# Reading the interface between a minibinder and peptide methionine sulfoxide reductase

The target is peptide methionine sulfoxide reductase from Actinomycetes.

Target sequence: MGGRQAQELDTLLSSIPEGWSRAEVDGQAWGVRRVTRAGGKVISLNAERLGDTEQLGANVWITSDGPVLRPCEVPADKVMRFLRAASRWYSA

Starting minibinder: PREKVEELVDRYNVFTSDGQIDAFEEIEDYLRENIPGLSEDEVLVRALAFLGDVMELAKARRAAAQ

This is the structural model for those sequences.
């Protein structure tokens, strides 16, 4: 994970503010929580669609070779698709 | 080894953010105790691979329990 995908993940995560924020992702409102933990070694990400039960979570470990994604009960590609869609909101 | 992976599956819920972090920290300690001379980066990389093994066993056990 030291190539373009690691750089993409790093860029996507850097756009999300620490703490809780509201984002509009593909026309739907989401609550997104980004929490830096373990002395900076991990970023915990949790996203919840407001008004229903859809949610996703992942830990992202920060290594010298780049971030490493570890999802919480969801496929990694689902997390990446969410982050790409959310980046339109956070980078606007 | 396999016995340590099984111990961690029993002790932590690695499908949660907290459980992954707690298991990861125990793995770090395990690696430092059993492989002298590892740098901080080497411990981190090895611990993430080890955590991956724990998560795979946890998935297999969940499937088998049904």
């Amino acid at each position: 994970m030291g190539g373009r995908q690691a750089q993409e993940l790093d860029t996507l995560l850097s756009s999300i503010p620490e703490g809780w924020s509201r984002a509009e992702v593909d026309g739907q409102a989401w609550g997104v929580r980004r929490v830096t933990r373990a002395g900076g070694k991990v970023i915990s990400l949790n996203a919840e669609r407001l008004g229903d039960t859809e949610q996703l979570g992942a830990n992202v470990w920060i290594t010298s070779d780049g971030p490493v994604l570890r999802p919480c009960e969801v496929p990694a590609d689902k997390v990446m698709r969410f982050l790409r869609a959310a980046s339109r909101w956070y980078s606007a | 080894p396999r016995e340590k992976v099984e111990e961690l599956v029993d002790r932590y819920n690695v499908f949660t953010s907290d459980g992954q972090i707690d298991a990861f920290e125990e793995i770090e300690d395990y690696l430092r105790e059993n492989i002298p001379g590892l740098s901080e980066d080497e411990v981190l990389v090895r611990a993430l691979a080890f955590l991956g093994d724990v998560m795979e066993l946890a998935k297999a056990r969940r499937a088998a329990a049904q």

Every verdict on binding here comes from a computed assessment of a predicted structure, so neither structures nor outcomes are measured.

## The binder's helices against the target

The binder's Q20, in helix 2, hydrogen-bonds to target N59 and the backbone of P71, so what does Q20->L do? It gives a poorer predicted binder. Leucine rests against target W61 but cannot form those hydrogen bonds, and binder S17 loses its backbone bond to target N59. New contacts from binder I21, D22 and E25 do not compensate, which suggests that the polar links matter more.

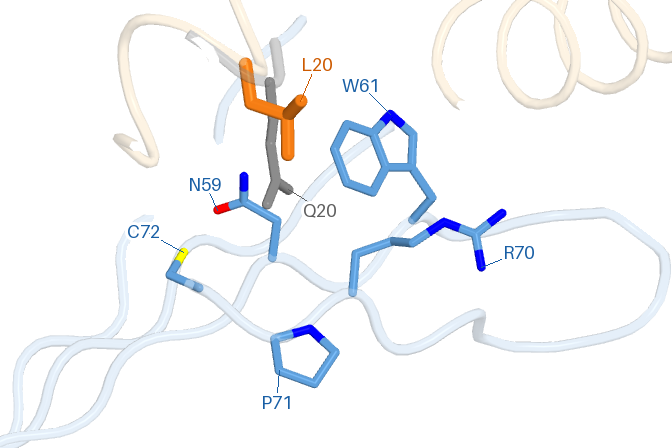
Q20->L near target N59, W61, R70 and P71, with the old side chain in gray, the new one in orange and target residues in blue. These views use one predicted model apiece and draw its polar contacts as dashes; the text follows the consensus of the predictions, so the two can differ.

In helix 3, binder L48 lies against target W61 and V68 and has a backbone hydrogen bond with R70. How does L48->F fare? This substitution is predicted to be damaging. The mutant has no reliable modelled placement, so we can only infer that the rigid ring is too bulky for the site.

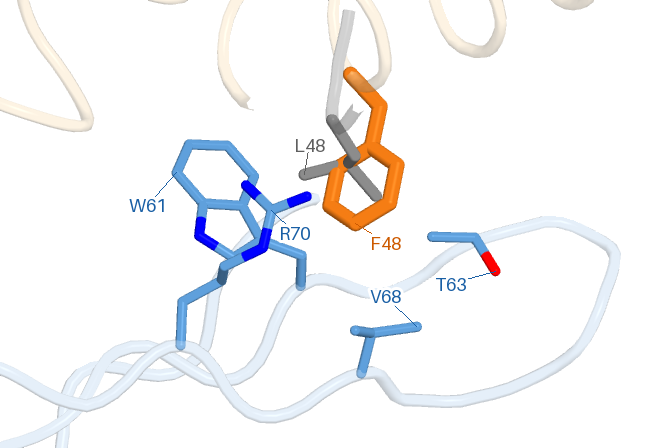
L48->F beside target W61, T63, V68 and R70.

What if Q20->L, which removes the bonds to target N59 and P71, comes with D41->S, at a helix 3 residue that grazes target S64? The pair makes a far poorer predicted binder, with no dependable position on the target. The drop exceeds that of Q20->L alone, so serine seems to add a cost in this combination, though the contacts do not say why.

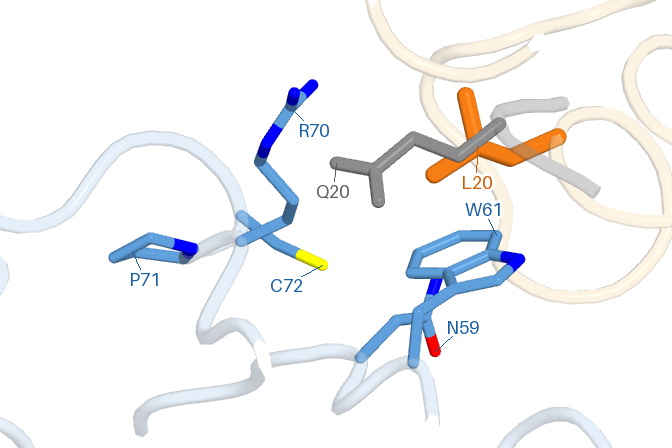
Q20->L among target N59, W61, R70, P71 and C72.

Further along helix 3, binder R62 forms a salt bridge with target E73. What comes of removing its charge with R62->Q? Predicted binding is about the same, and the starting sequence remains the best design so far. Glutamine makes no lasting contact with the target, so the bridge probably contributes little, as is common for charge pairs exposed to water.

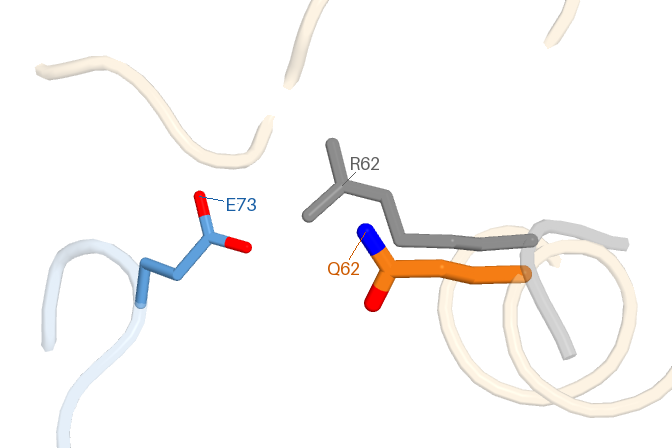
R62->Q with target E73.

## The surface around target N59 and W61

Binder S17, in helix 2, hydrogen-bonds to target R37, S44 and N59, close to where binder Q20 meets target N59 and P71. What happens with S17->Y and Q20->N together? They are predicted to be tolerated, without a gain. Tyrosine spreads across target S44, L45, N46, G57, A58 and C72, bonding to N46 and the L45 backbone, while asparagine bonds to target N59 and W61. These additions may be offset by losses, including binder L51's contact with target W61, but the two effects cannot be separated.

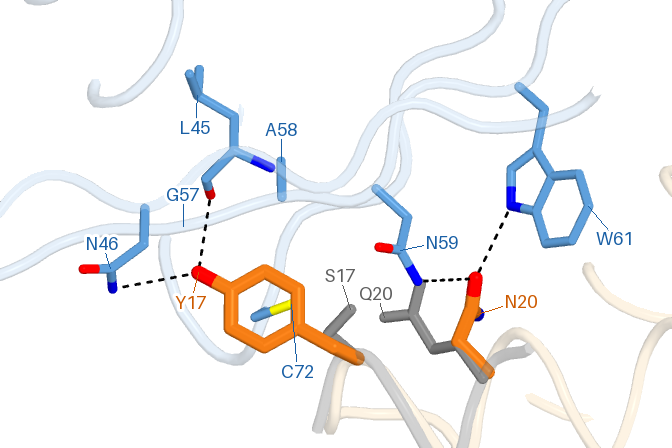
S17->Y and Q20->N with target L45, N46, G57, A58, N59, W61 and C72.

Suppose Q20->I replaces the partner of target N59 and P71, while L51->F changes a helix 3 residue that leans on target W61. Where does that leave the binder? The predicted damage is large, and no trustworthy complex emerges. Losing the polar group at position 20 is a plausible cause, given Q20->L, although the larger ring at position 51 may contribute.

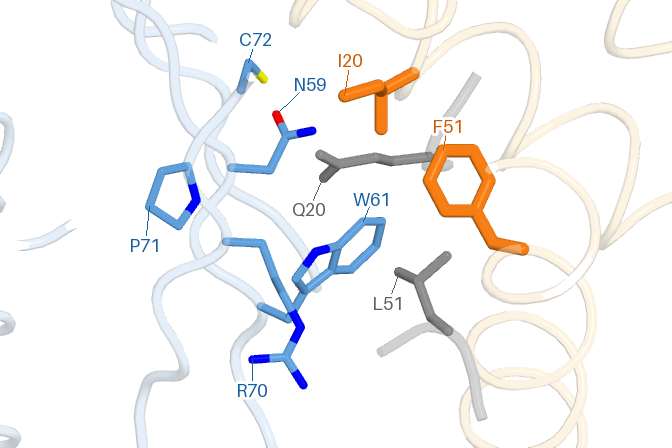
Q20->I and L51->F near target N59, W61, R70, P71 and C72.

On helix 2, binder D18 pairs with the charge of target R37, and binder F24 sits against target W61. What do D18->V and F24->Y do together? The prediction hardly moves. Valine gives up the salt bridge, while tyrosine touches target K41 as well as W61. Binder Q20 also lets go of target P71, and binder L51 of target W61. Either these contacts are minor or the gains and losses cancel.

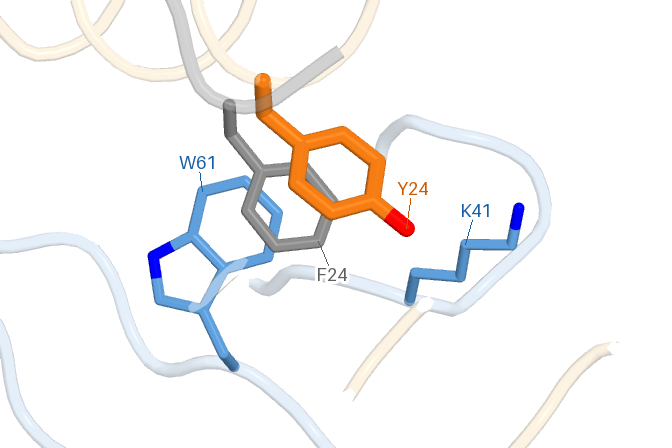
F24->Y beside target K41 and W61.

What about S17->Q, which puts a longer polar side chain where serine bonds to target R37, S44 and N59? This mutant is a better predicted binder and becomes the best design so far. Glutamine hydrogen-bonds to target N46 and the backbones of L45 and A58, lies against A58, N59 and C72, and retains the backbone bond with N59. Its reach probably explains the gain, since an amide on a longer stem can offer both a donor and an acceptor to the target's strands.

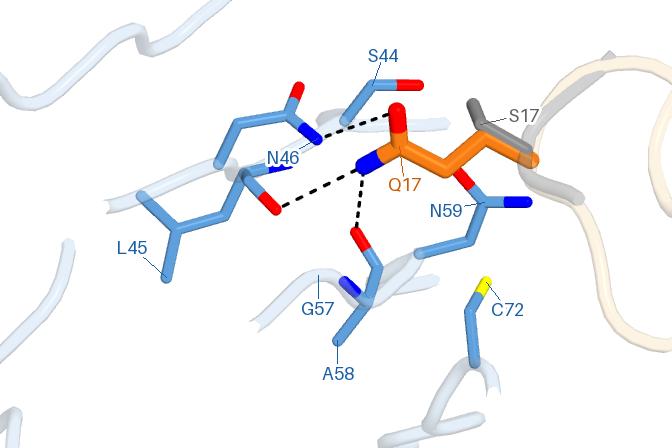
S17->Q among target S44, L45, N46, A58, N59 and C72.

With Q17 in place, binder I21 in helix 2 nestles among target R37, V42, N59 and W61, and binder L48 meets target W61 and R70. How do I21->M and L48->F change things? The result is a far poorer predicted binder whose placement is uncertain. L48->F is already unfavorable in the starting design, and methionine may fit less snugly than branched isoleucine, but I21->M is never tested alone.

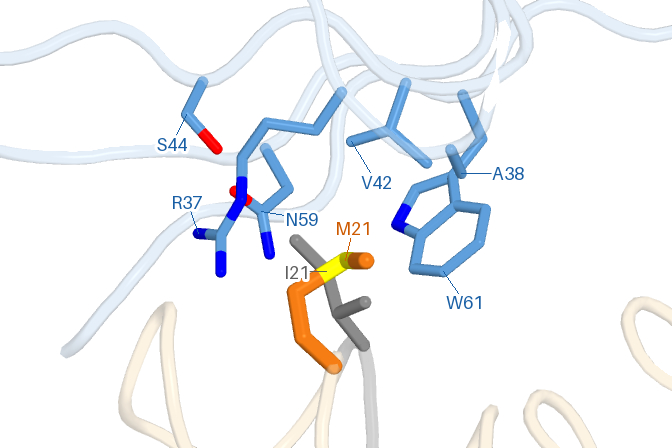
I21->M among target R37, A38, V42, S44, N59 and W61.

Binder E25, in helix 2, only brushes target A38. Does reversing its charge with E25->R matter? Predicted binding stays level, and the substitution is not kept. Arginine makes the same glancing contact, while binder I21 slips away from target N59. Position 25 seems too peripheral for its charge to count.

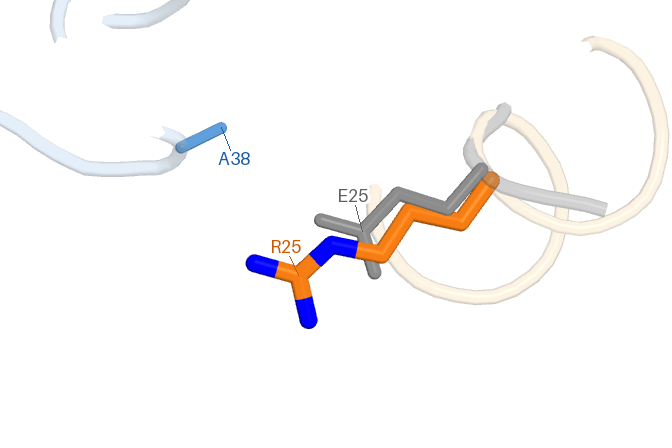
E25->R near target A38.

What follows from F24->Y, at the ring lying on target W61, combined with G52->Y, at a helix 3 glycine just within reach of target R70? The mutant is neither a better nor a poorer predicted binder. Binder Y24 contacts target K41 and W61, and binder Y52 settles against target R70. There appears to be room for these rings, but added contact need not bring a benefit.

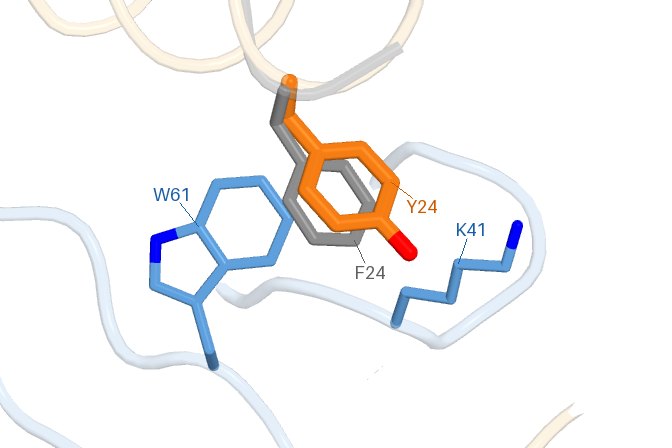
F24->Y with target K41 and W61.

Binder Q20 still bonds to target N59 and the P71 backbone, so how does the shorter, charged side chain of Q20->D behave? It is predicted to be tolerated, with no advantage, and glutamine stays. Aspartate hydrogen-bonds to target N59 and W61 and forms a salt bridge with R70. Binder L51 shifts from target W61 to R70, which binder M55 no longer touches. The contrast with leucine suggests that a polar partner for target N59 is what this position needs.

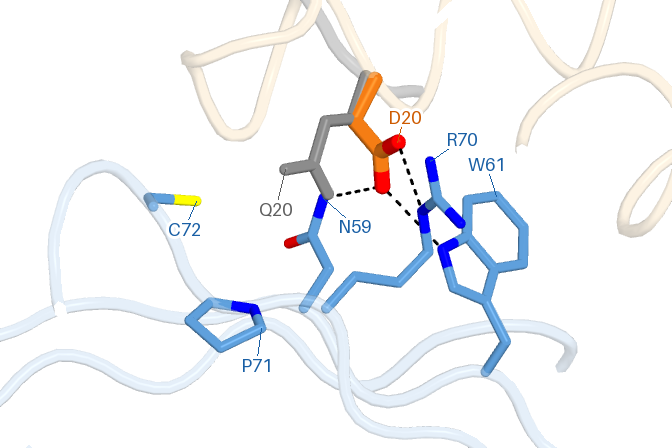
Q20->D among target N59, W61, R70, P71 and C72.

## The binder's loops and the flanks of its helices

In the binder's loops, F15 lies against target E73, while I35 has no persistent contact with the target. What is the effect of F15->Y with I35->E? Together they are predicted to be advantageous, and both join Q17 in the best design so far. Tyrosine touches target E73 just as phenylalanine does, and glutamate finds no steady partner, so the contacts do not explain the gain. Both make the binder more polar, but neither can be credited alone.

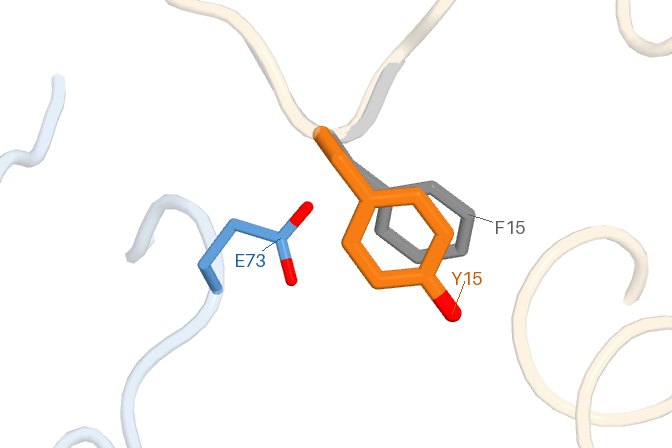
F15->Y beside target E73.

What if D18->Y replaces the salt bridge to target R37, while L48->W changes the residue that meets target W61, V68 and R70? This combination is predicted to be severely damaging. Tyrosine lies along target R37 and hydrogen-bonds to it, and tryptophan touches target W61, T63, V68 and R70. However, the backbone bond between position 48 and target R70 disappears, as does binder L44's contact with target T63. Tryptophan may wedge helix 3 out of place, in keeping with L48->F, though D18->Y could share the blame.

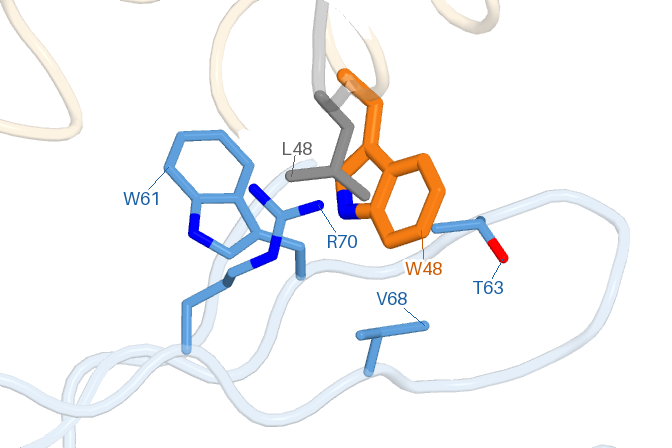
L48->W among target W61, T63, V68 and R70.

And how does L48->V fare, shortening the leucine beside target W61, V68 and R70? It yields a better predicted binder, and valine is carried forward. The contacts with target W61 and V68 survive, along with the backbone bond to R70. Binder Q20 gains a hydrogen bond to the target's R70 backbone, and binder F24 and L44 now reach target K41. A smaller side chain probably lets both helices sit closer, which also fits the results with aromatic residues here.

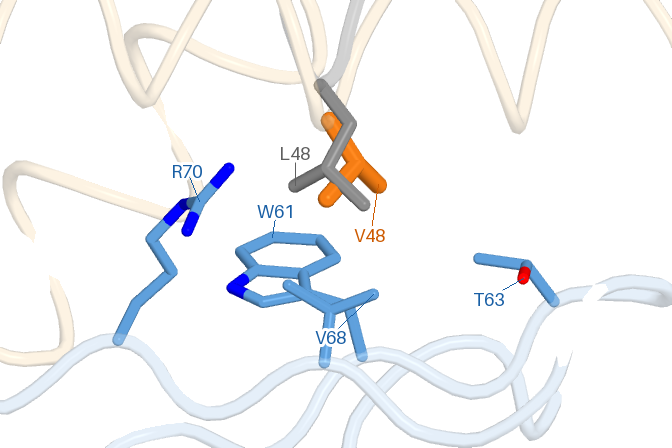
L48->V among target W61, T63, V68 and R70.

In this design, binder D41 on helix 3 hydrogen-bonds to target S64. What does D41->L do? The prediction is essentially unchanged, so aspartate stays. Leucine has no regular target contact, implying that the bond to this target loop is dispensable here. The apparent cost of D41->S may therefore be specific to serine or to its pairing with Q20->L.

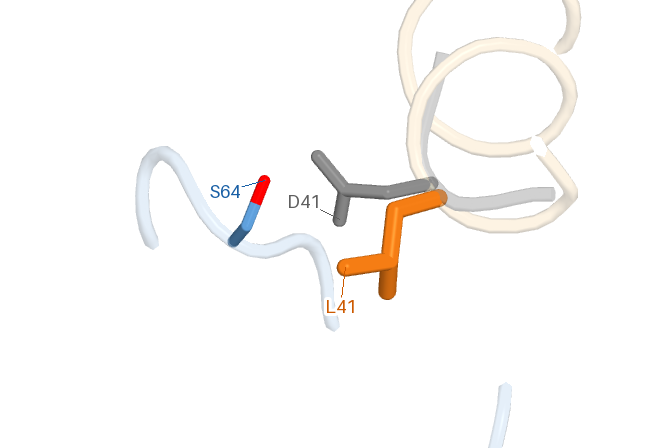
D41->L near target S64.

Binder M55, also in helix 3, rests on target R70. What happens when M55->A trims it to a methyl group? The substitution is predicted to be tolerated but offers no gain, and methionine is retained. Alanine no longer holds a contact with the target, so this packing seems to carry little weight.

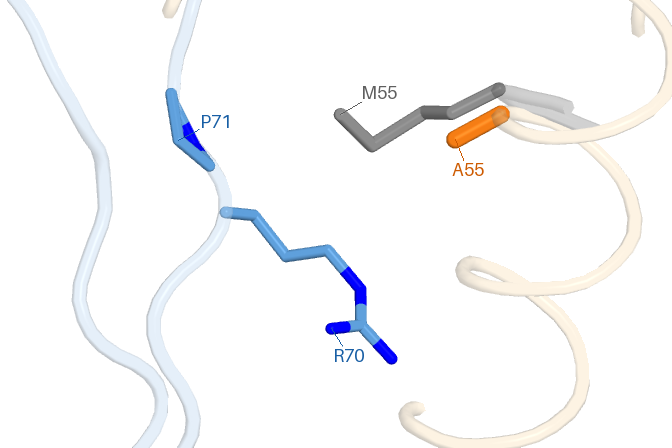
M55->A with target R70 and P71.

Back on helix 2, binder E28 forms a salt bridge with target K41. How does E28->S compare? It is about as good a predicted binder, leaving the best design so far as it is. Serine has no stable partner on the target. As with R62->Q, a charge pair that looks useful in the model appears to be optional.

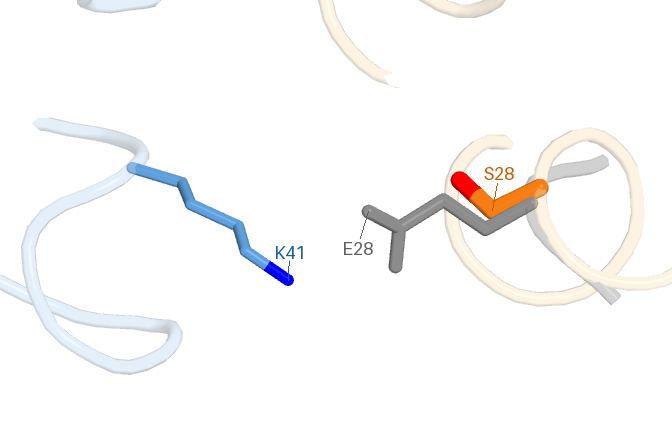
E28->S near target K41.

Binder Q20 now hydrogen-bonds to target N59 and the backbones of R70 and P71. What does Q20->Y bring, with its hydroxyl on an aromatic ring? It makes a far poorer predicted binder, with no convincing arrangement on the target. The ring is probably too large and rigid to put its hydroxyl where the amide sits, so being able to hydrogen-bond is apparently not enough.

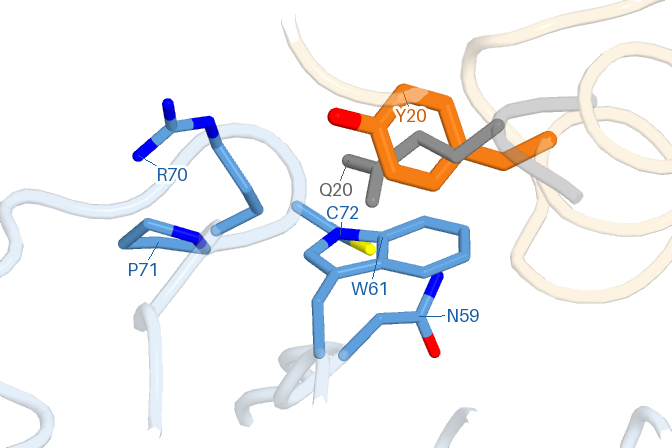
Q20->Y among target N59, W61, R70, P71 and C72.

## The interface as a whole

The best design overall carries F15->Y, S17->Q, I35->E and L48->V. It is a far better predicted binder than the start, and its interface is modelled with confidence.

Final sequence: PREKVEELVDRYNVYTQDGQIDAFEEIEDYLRENEPGLSEDEVLVRAVAFLGDVMELAKARRAAAQ

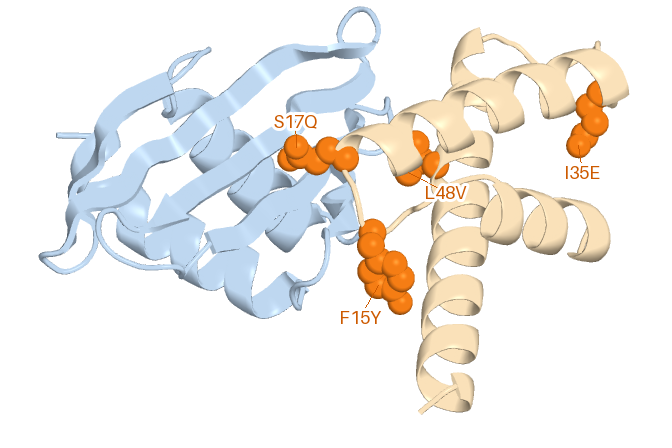
The final complex, with the target in pale blue, the binder in pale orange and the side chains that differ from the start as orange spheres.

What, then, does this target want from a binder? The predictions favor well-placed polar side chains on helix 2. At binder position 17 they favor glutamine, which reaches target N46 and the backbones of L45 and A58. At position 20 they favor a modestly sized polar partner for target N59: glutamine or aspartate, and perhaps asparagine, which appears only alongside S17->Y.

Beside these hydrogen bonds, binder I21, F24, V48 and L51 form a hydrophobic cluster around target W61. The predictions favor a small aliphatic residue at position 48, with valine ahead of leucine. Position 24 accepts tyrosine in the pairs tested, whereas positions 21 and 51 change only alongside other suspect substitutions, leaving their preferences open. Binder Y15 and E35 are favored as a pair.

The rim is more forgiving, since the contacts of binder E28, D41, M55 and R62 can each be given up singly at little predicted cost. What the predictions advise against is a hydrophobic or bulky side chain at position 20, or an aromatic ring at position 48.